The target was a superoxide dismutase from Flavobacteriaceae.

Target sequence: METIKLKISLESKGERQSKGVAYFKQEGETVYFDAKTKGLTPGTHAIHIHEKADCASPDGKSAGGHWNPTFENHGQWGSEKGYHKGDIGNFTVDKNGIGAISMSTDQWCIGCDDPAKNILGKAVIIHQGEDDLSSQPSGAAGARVSCGGIIQ

Starting minibinder: QIPFSPEKEALLRRFRAAKAAGDDDAAIDILLELMELAEDEEQMQYFISLFDSYVAGMRRRNQ

Backbone model:
Amino acid sequence: METIKLKISLESKGERQSKGVAYFKQEGETVYFDAKTKGLTPGTHAIHIHEKADCASPDGKSAGGHWNPTFENHGQWGSEKGYHKGDIGNFTVDKNGIGAISMSTDQWCIGCDDPAKNILGKAVIIHQGEDDLSSQPSGAAGARVSCGGIIQ
Amino acid sequence: QIPFSPEKEALLRRFRAAKAAGDDDAAIDILLELMELAEDEEQMQYFISLFDSYVAGMRRRNQ
């Protein structure tokens, strides 16, 4: 069975210069995600999947809102109270400005026919602030500082 | 063994030079560029492991 893979360049948004790479790999029903970043401010940053692979606007808002194909509340990944399919969560950027996050899930697919799973055409967005894991619609995470389109 | 194109081999040489010089900013830039140029799963996992190993060492030095 062939493995499906995507590499995503993460470009800076706003005034701060950052860069990164995100990598998605699908094996069977599981999608693995790995992202590496530099140049972000130290501390906790939210990371989400957004509606559109469109990083053209300087503020990253061209990517639209959180990817929420099941019309649930924003929340912590896996919460019984609901969460968006794009609600990856938070990760830590160290004092050198270096961040890394990895996860895996059966809730996504790369290019399948299920619109509630298919991540193609969406965007990875990193926010300046932390996701409080409860505020609607986006966890009060603030400005978008990094964006990458999930395209083949 | 992981065969690399001449371009990736040149970047690996530059990475080793940046590491030896203690230029962490350049080293990280090169590792991200290598990940963007990975052609298959084996290359990607190798470059991710180089990134993680380098950052772990960097954190010990800069603690």

All structures and binding effects described here were inferred by computation, and none was observed experimentally.

The first mutant, Ile28Glu, replaced a residue in the binder's second helix that rested against the target's Lys38 and Ile98. According to the prediction, it made the binder worse at holding the target. Glu28 kept both neighbors and formed a salt bridge with Lys38, which probably could not repay the cost of partly burying a charge beside Ile98.

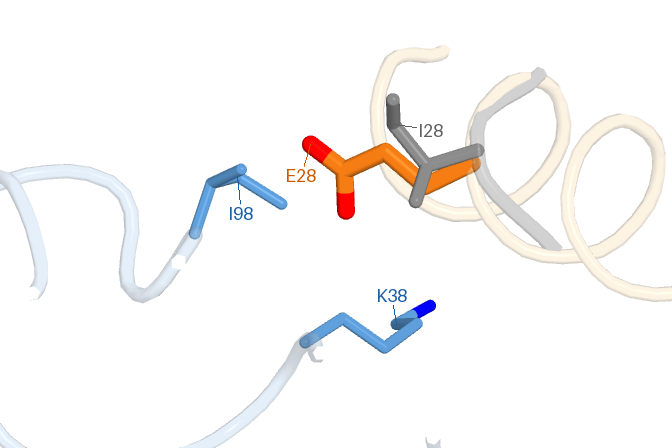
Ile28Glu beside Lys38 and Ile98, with the old side chain gray, the new one orange and target residues blue. Here and below, any dashes link polar atoms that lie close in one sampled model; the discussion ignores those that don't recur across predictions.

Lys19Glu reversed a charge in the binder's first helix, at a position without steady target contact. Computationally, this mutant bound comparably to the starting design. The glutamate found no partner either, so the charge here seemed to matter little.

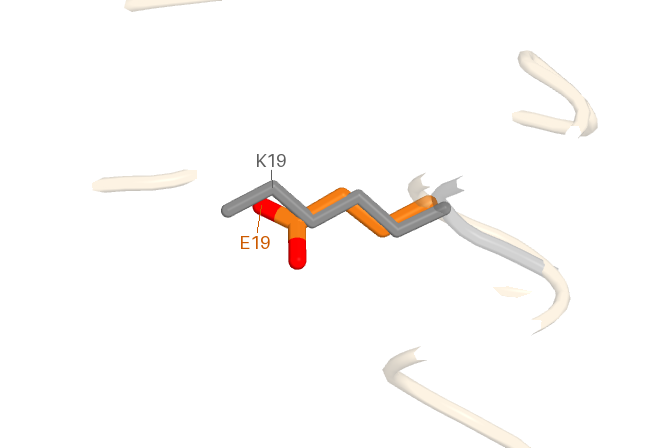
Lys19Glu, with no target residue close enough to draw.

Arg59Glu, in the third helix, removed a salt bridge with the target's Asp94. Affinity was predicted to hold steady. Although Glu59 put like charges close together, water may have screened both the old attraction and the new repulsion.

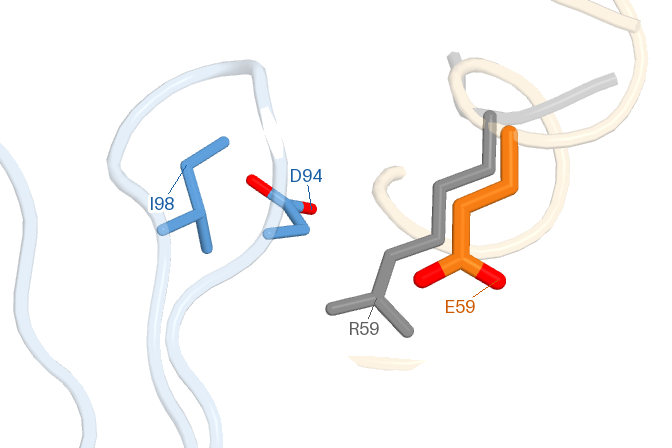
Arg59Glu with target Asp94 and Ile98.

Ile48Met altered a third-helix residue that lay against the target's Asp34. The prediction made this binder better at holding the target, and it became the current lead. Met48 touched Lys36 as well as Asp34, suggesting that a longer, unbranched side chain covered this strand more fully.

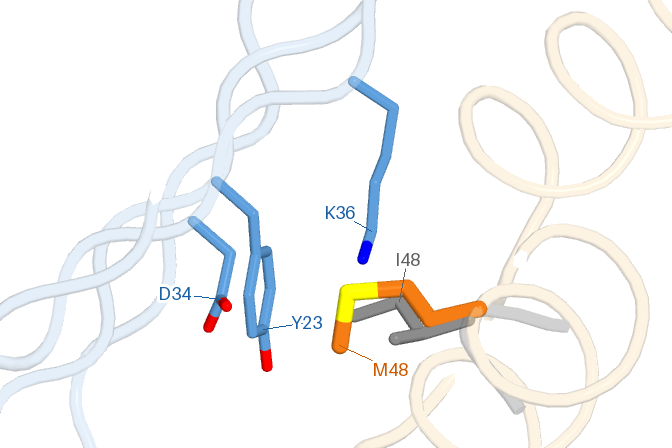
Ile48Met with target Tyr23, Asp34 and Lys36.

Phe51Gln took away an aromatic ring that leaned on the target's Lys36 and Ile98. In the computation, the mutant bound less favorably than the current lead. Gln51 hardly reached either residue, and the binder's Leu32 lost contact with target Val21. The ring had probably supplied nonpolar surface that an amide could not replace.

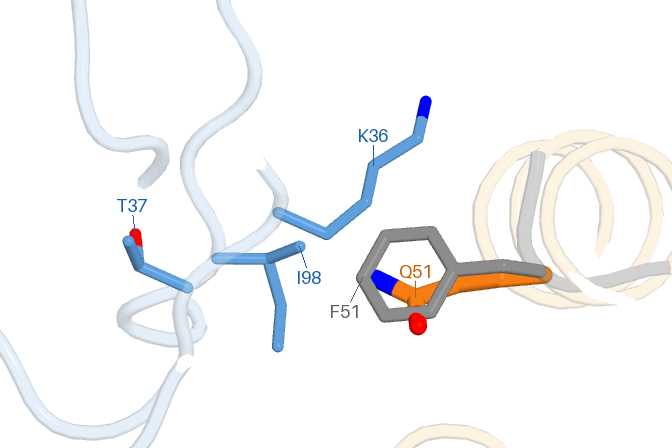
Phe51Gln with target Lys36, Thr37 and Ile98.

Glu36Arg+Glu41Pro changed two acidic residues. The binder's Glu36 touched target Val21 and hydrogen-bonded to Ser9 and, through the backbone, Lys7, while Glu41 hydrogen-bonded to target Tyr23 and formed a salt bridge with Lys25. With both substitutions, affinity was expected to stay level. Arg36 preserved its predecessor's contacts, whereas Pro41 traded polar bonds for contact with target Lys5 and Lys25. Those bonds may have been dispensable, or the substitutions may have offset each other.

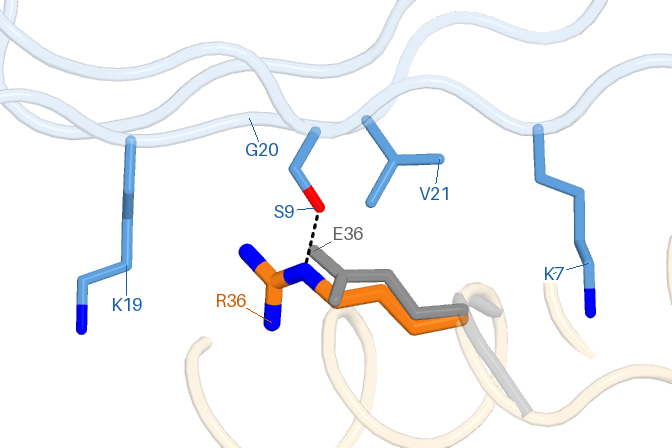
Glu36Arg with target Lys7, Ser9 and Val21.

Asn62His lay near the binder's C-terminus, where the asparagine made a backbone hydrogen bond to target Lys95 and another hydrogen bond to Asn96. The mutant was predicted to hold the target no better or worse. His62 kept the backbone bond and rested against Asn96, apparently an even exchange.

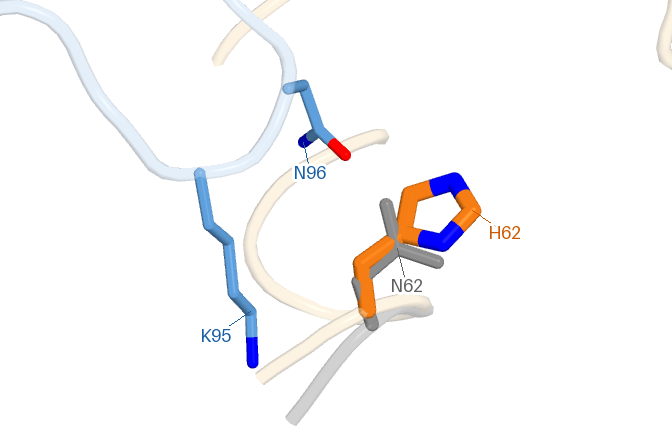
Asn62His with target Lys95 and Asn96.

Leu32Met changed a second-helix residue nestled among the target's Lys19, Gly20, Val21, Lys36 and Lys38. Its computed binding compared unfavorably with the current lead's. Met32 reached Thr37 but lost Val21 and Lys36, and the binder's Glu41 lost its bond to Tyr23. Leucine's branched shape probably fitted this spot better.

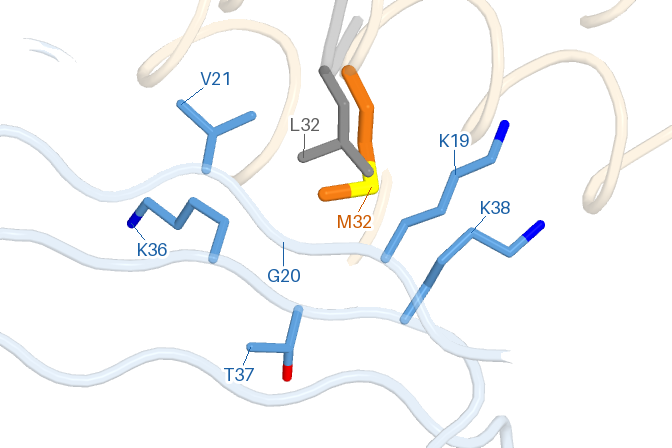
Leu32Met with target Lys19, Gly20, Val21, Lys36, Thr37 and Lys38.

Val55Ala shortened a third-helix side chain that touched the target's Ile98. Predicted affinity rose, and this mutant became the current lead. Ala55 only grazed Ile98, but the binder's Met58 gained a backbone hydrogen bond to target Asn96, and Asn62 settled against that same residue. Less bulk may have let the helix sit closer, and alanine also favors helices more than valine does.

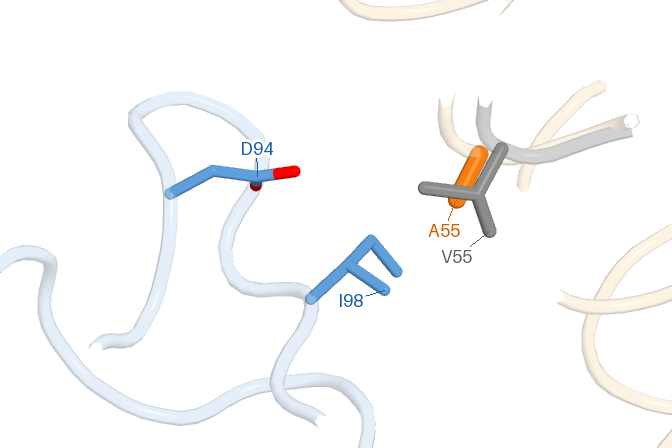
Val55Ala with target Asp94 and Ile98.

Glu36Leu+Glu41Asp revisited the binder's glutamates, the first beside target Lys7, Ser9 and Val21, the second beside Tyr23 and Lys25. According to the prediction, the pair improved the binder's hold, and both were carried into the current lead. Leu36 kept the backbone bond and lay against Ser9 and Val21, plausibly a good setting for a nonpolar side chain. Asp41 retained the hydrogen bond and salt bridge, though it approached the like-charged target Glu27. The recently gained Asn96 contacts disappeared, and neither substitution could be credited alone.

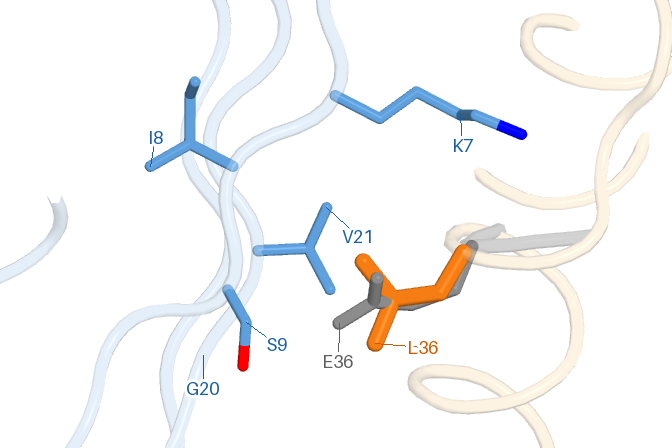
Glu36Leu with target Lys7, Ser9 and Val21.

Leu36Met then replaced the binder's new leucine beside target Ser9 and Val21. Computationally, it bound comparably to the current lead, which was kept. Met36 retained the backbone bond and Val21 while exchanging Ser9 for contact with Lys7 and Ile8, so either nonpolar shape seemed to serve.

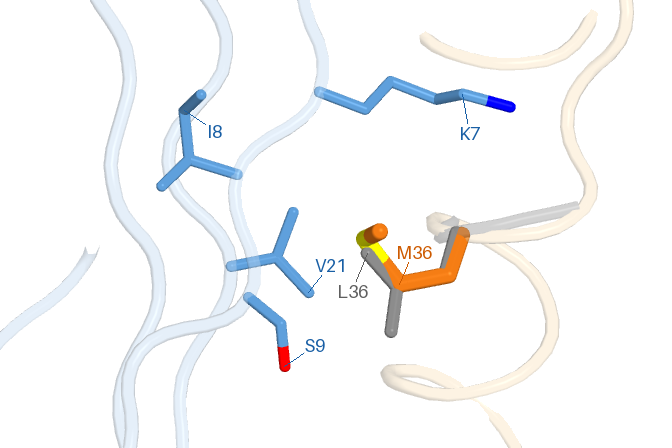
Leu36Met with target Lys7, Ile8, Ser9 and Val21.

Ile28Leu rearranged the branching of the side chain facing target Lys38 and Ile98. Affinity was expected to remain about the same. Leu28 lost Ile98, but the binder's Ala55 now touched it, perhaps compensating. Unlike glutamate, leucine kept the position nonpolar.

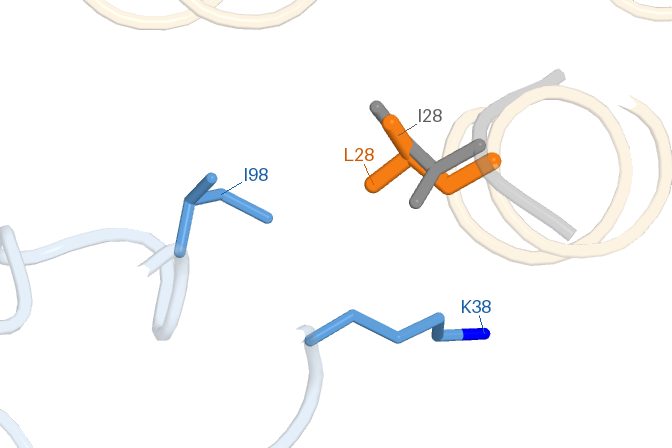
Ile28Leu with target Lys38 and Ile98.

Met48Ala trimmed the binder's side chain spanning target Asp34 and Lys36. The prediction made this mutant worse at holding the target. Ala48 lost Asp34 and scarcely reached Lys36, and new polar bonds elsewhere, including a salt bridge from Asp41 to target Lys5, evidently did not compensate. This supported the idea that reach mattered here.

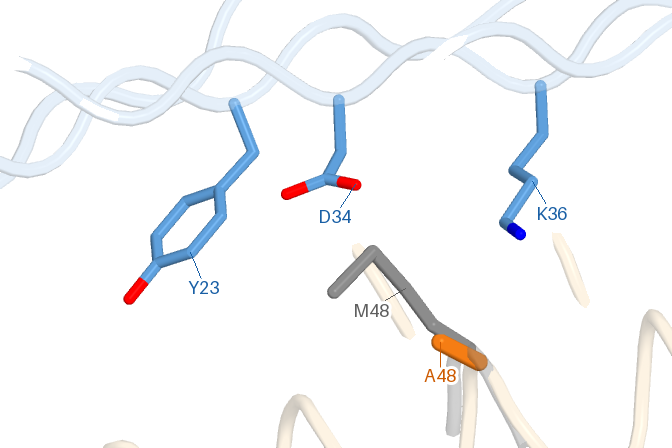
Met48Ala with target Tyr23, Asp34 and Lys36.

Ile28Leu+Asp41Glu altered the residue against target Lys38 and Ile98 together with the one bonded to Tyr23 and Lys25. Modelled binding was comparable to the current lead's. Leu28 again lost Ile98, while Glu41 kept its polar bonds and avoided target Glu27. Since Ile28Leu alone had been neutral, the acid's length seemed unimportant, hinting that Leu36 had driven the earlier paired gain.

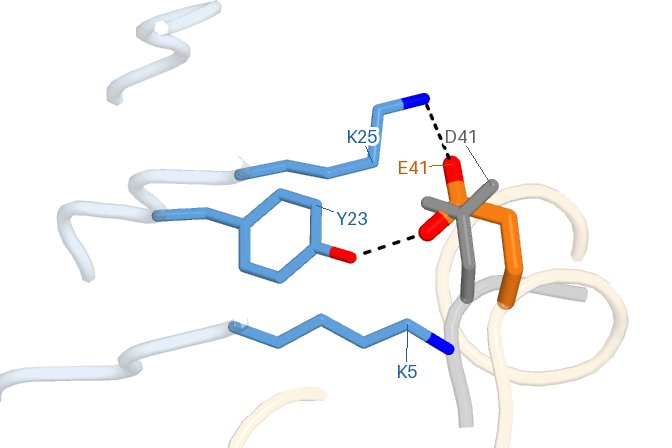
Asp41Glu with target Lys5, Tyr23 and Lys25.

Glu7Arg reversed the charge of another first-helix residue with no lasting target contact. Predicted affinity held steady. Arg7 also stayed clear of the target, and the binder's Asn62 lost its backbone bond to Lys95 at no apparent cost.

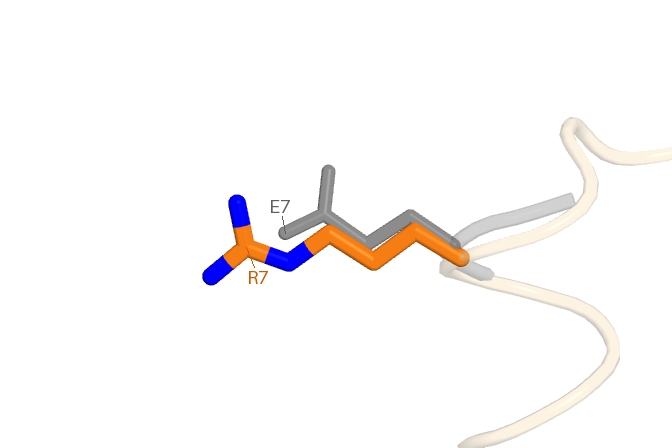
Glu7Arg, with no target residue close enough to draw.

Ile28Leu+Leu36Met combined substitutions at the residues facing target Lys38 and Ile98, and Ser9 and Val21, respectively. In the prediction, the binder held the target no better or worse. Leu28 kept both neighbors this time, and Met36 added contact with Lys7 and Ile8, but the binder's Leu32 lost target Lys36. The changes probably just redistributed similar packing.

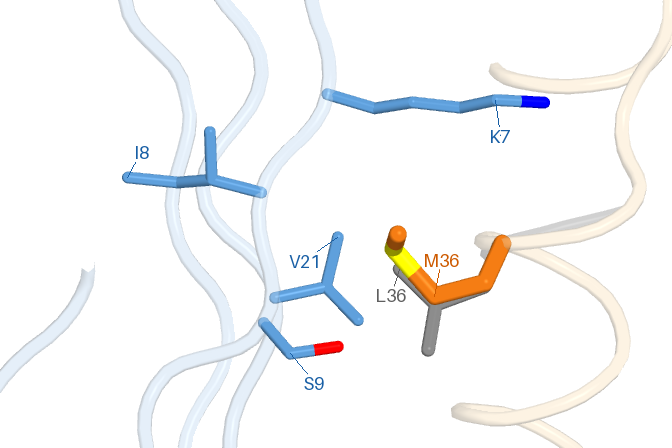
Leu36Met with target Lys7, Ile8, Ser9 and Val21.

Leu36Arg+Met48Gly replaced the binder's leucine beside target Ser9 and Val21 and its methionine across Asp34 and Lys36. Computationally, the mutant bound less favorably than the current lead. Arg36 hydrogen-bonded to Ser9 and still touched Val21, while Gly48 made almost no contact. The Met48Ala result suggested that losing methionine could suffice to explain this, though arginine may have contributed.

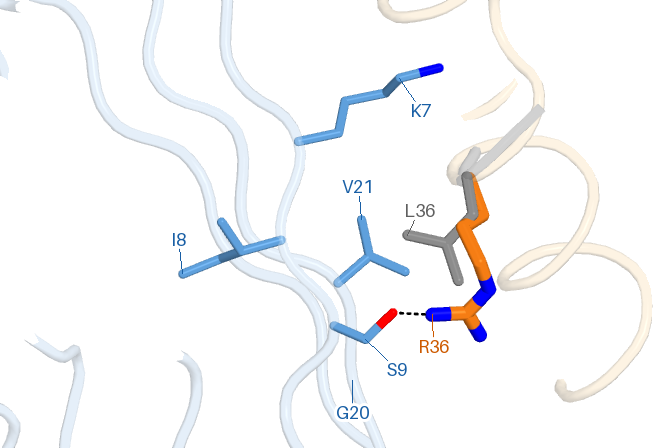
Leu36Arg with target Lys7, Ser9 and Val21.

Ala26Arg+Asp41Glu paired a second-helix position lacking steady target contact with the acid bonded to target Tyr23 and Lys25. With both, affinity was expected to stay unchanged. Arg26 found no partner, and Glu41 kept the same bonds while avoiding Glu27, again suggesting that either acid would do.

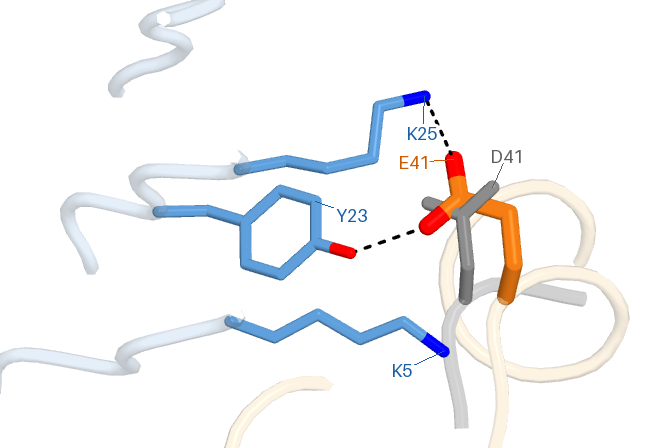
Asp41Glu with target Lys5, Tyr23 and Lys25.

The best design overall carried Glu36Leu+Glu41Asp+Ile48Met+Val55Ala. It was predicted to bind far better than the starting design, with a confidently modelled interface.

Final sequence: QIPFSPEKEALLRRFRAAKAAGDDDAAIDILLELMLLAEDDEQMQYFMSLFDSYAAGMRRRNQ

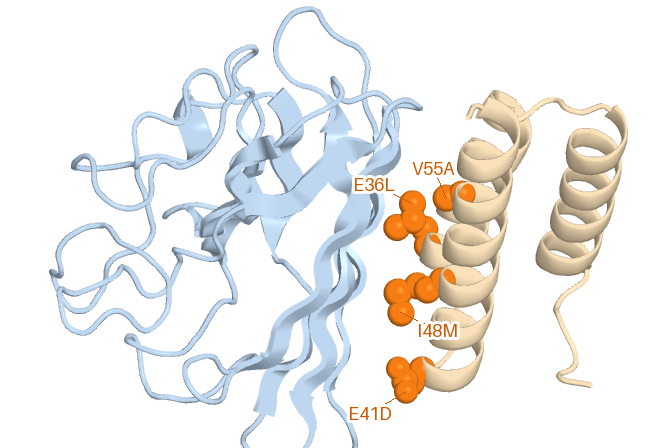
The final complex, with the target pale blue, the binder pale orange and the substituted side chains as orange spheres.

Taken together, the predictions favored well-fitted nonpolar side chains on the binder's second and third helices, laid across the target's strands at Val21, Ile98 and the hydrocarbon stems of Lys36 and Lys38. On the binder, that meant isoleucine or leucine at 28, leucine at 32, leucine or methionine at 36, a long methionine at 48, phenylalanine at 51 and a small alanine at 55.

Around that core, the model retained salt bridges from the binder's Asp25 and Asp29 to target Lys38 and from Asp52 to Lys36, though these were never varied. Either acid suited binder position 41, and changes at 7, 19, 26, 59 and 62 made little predicted difference. The predictions argued against a negative charge at 28, methionine at 32, glutamine at 51, and a very short side chain at 48.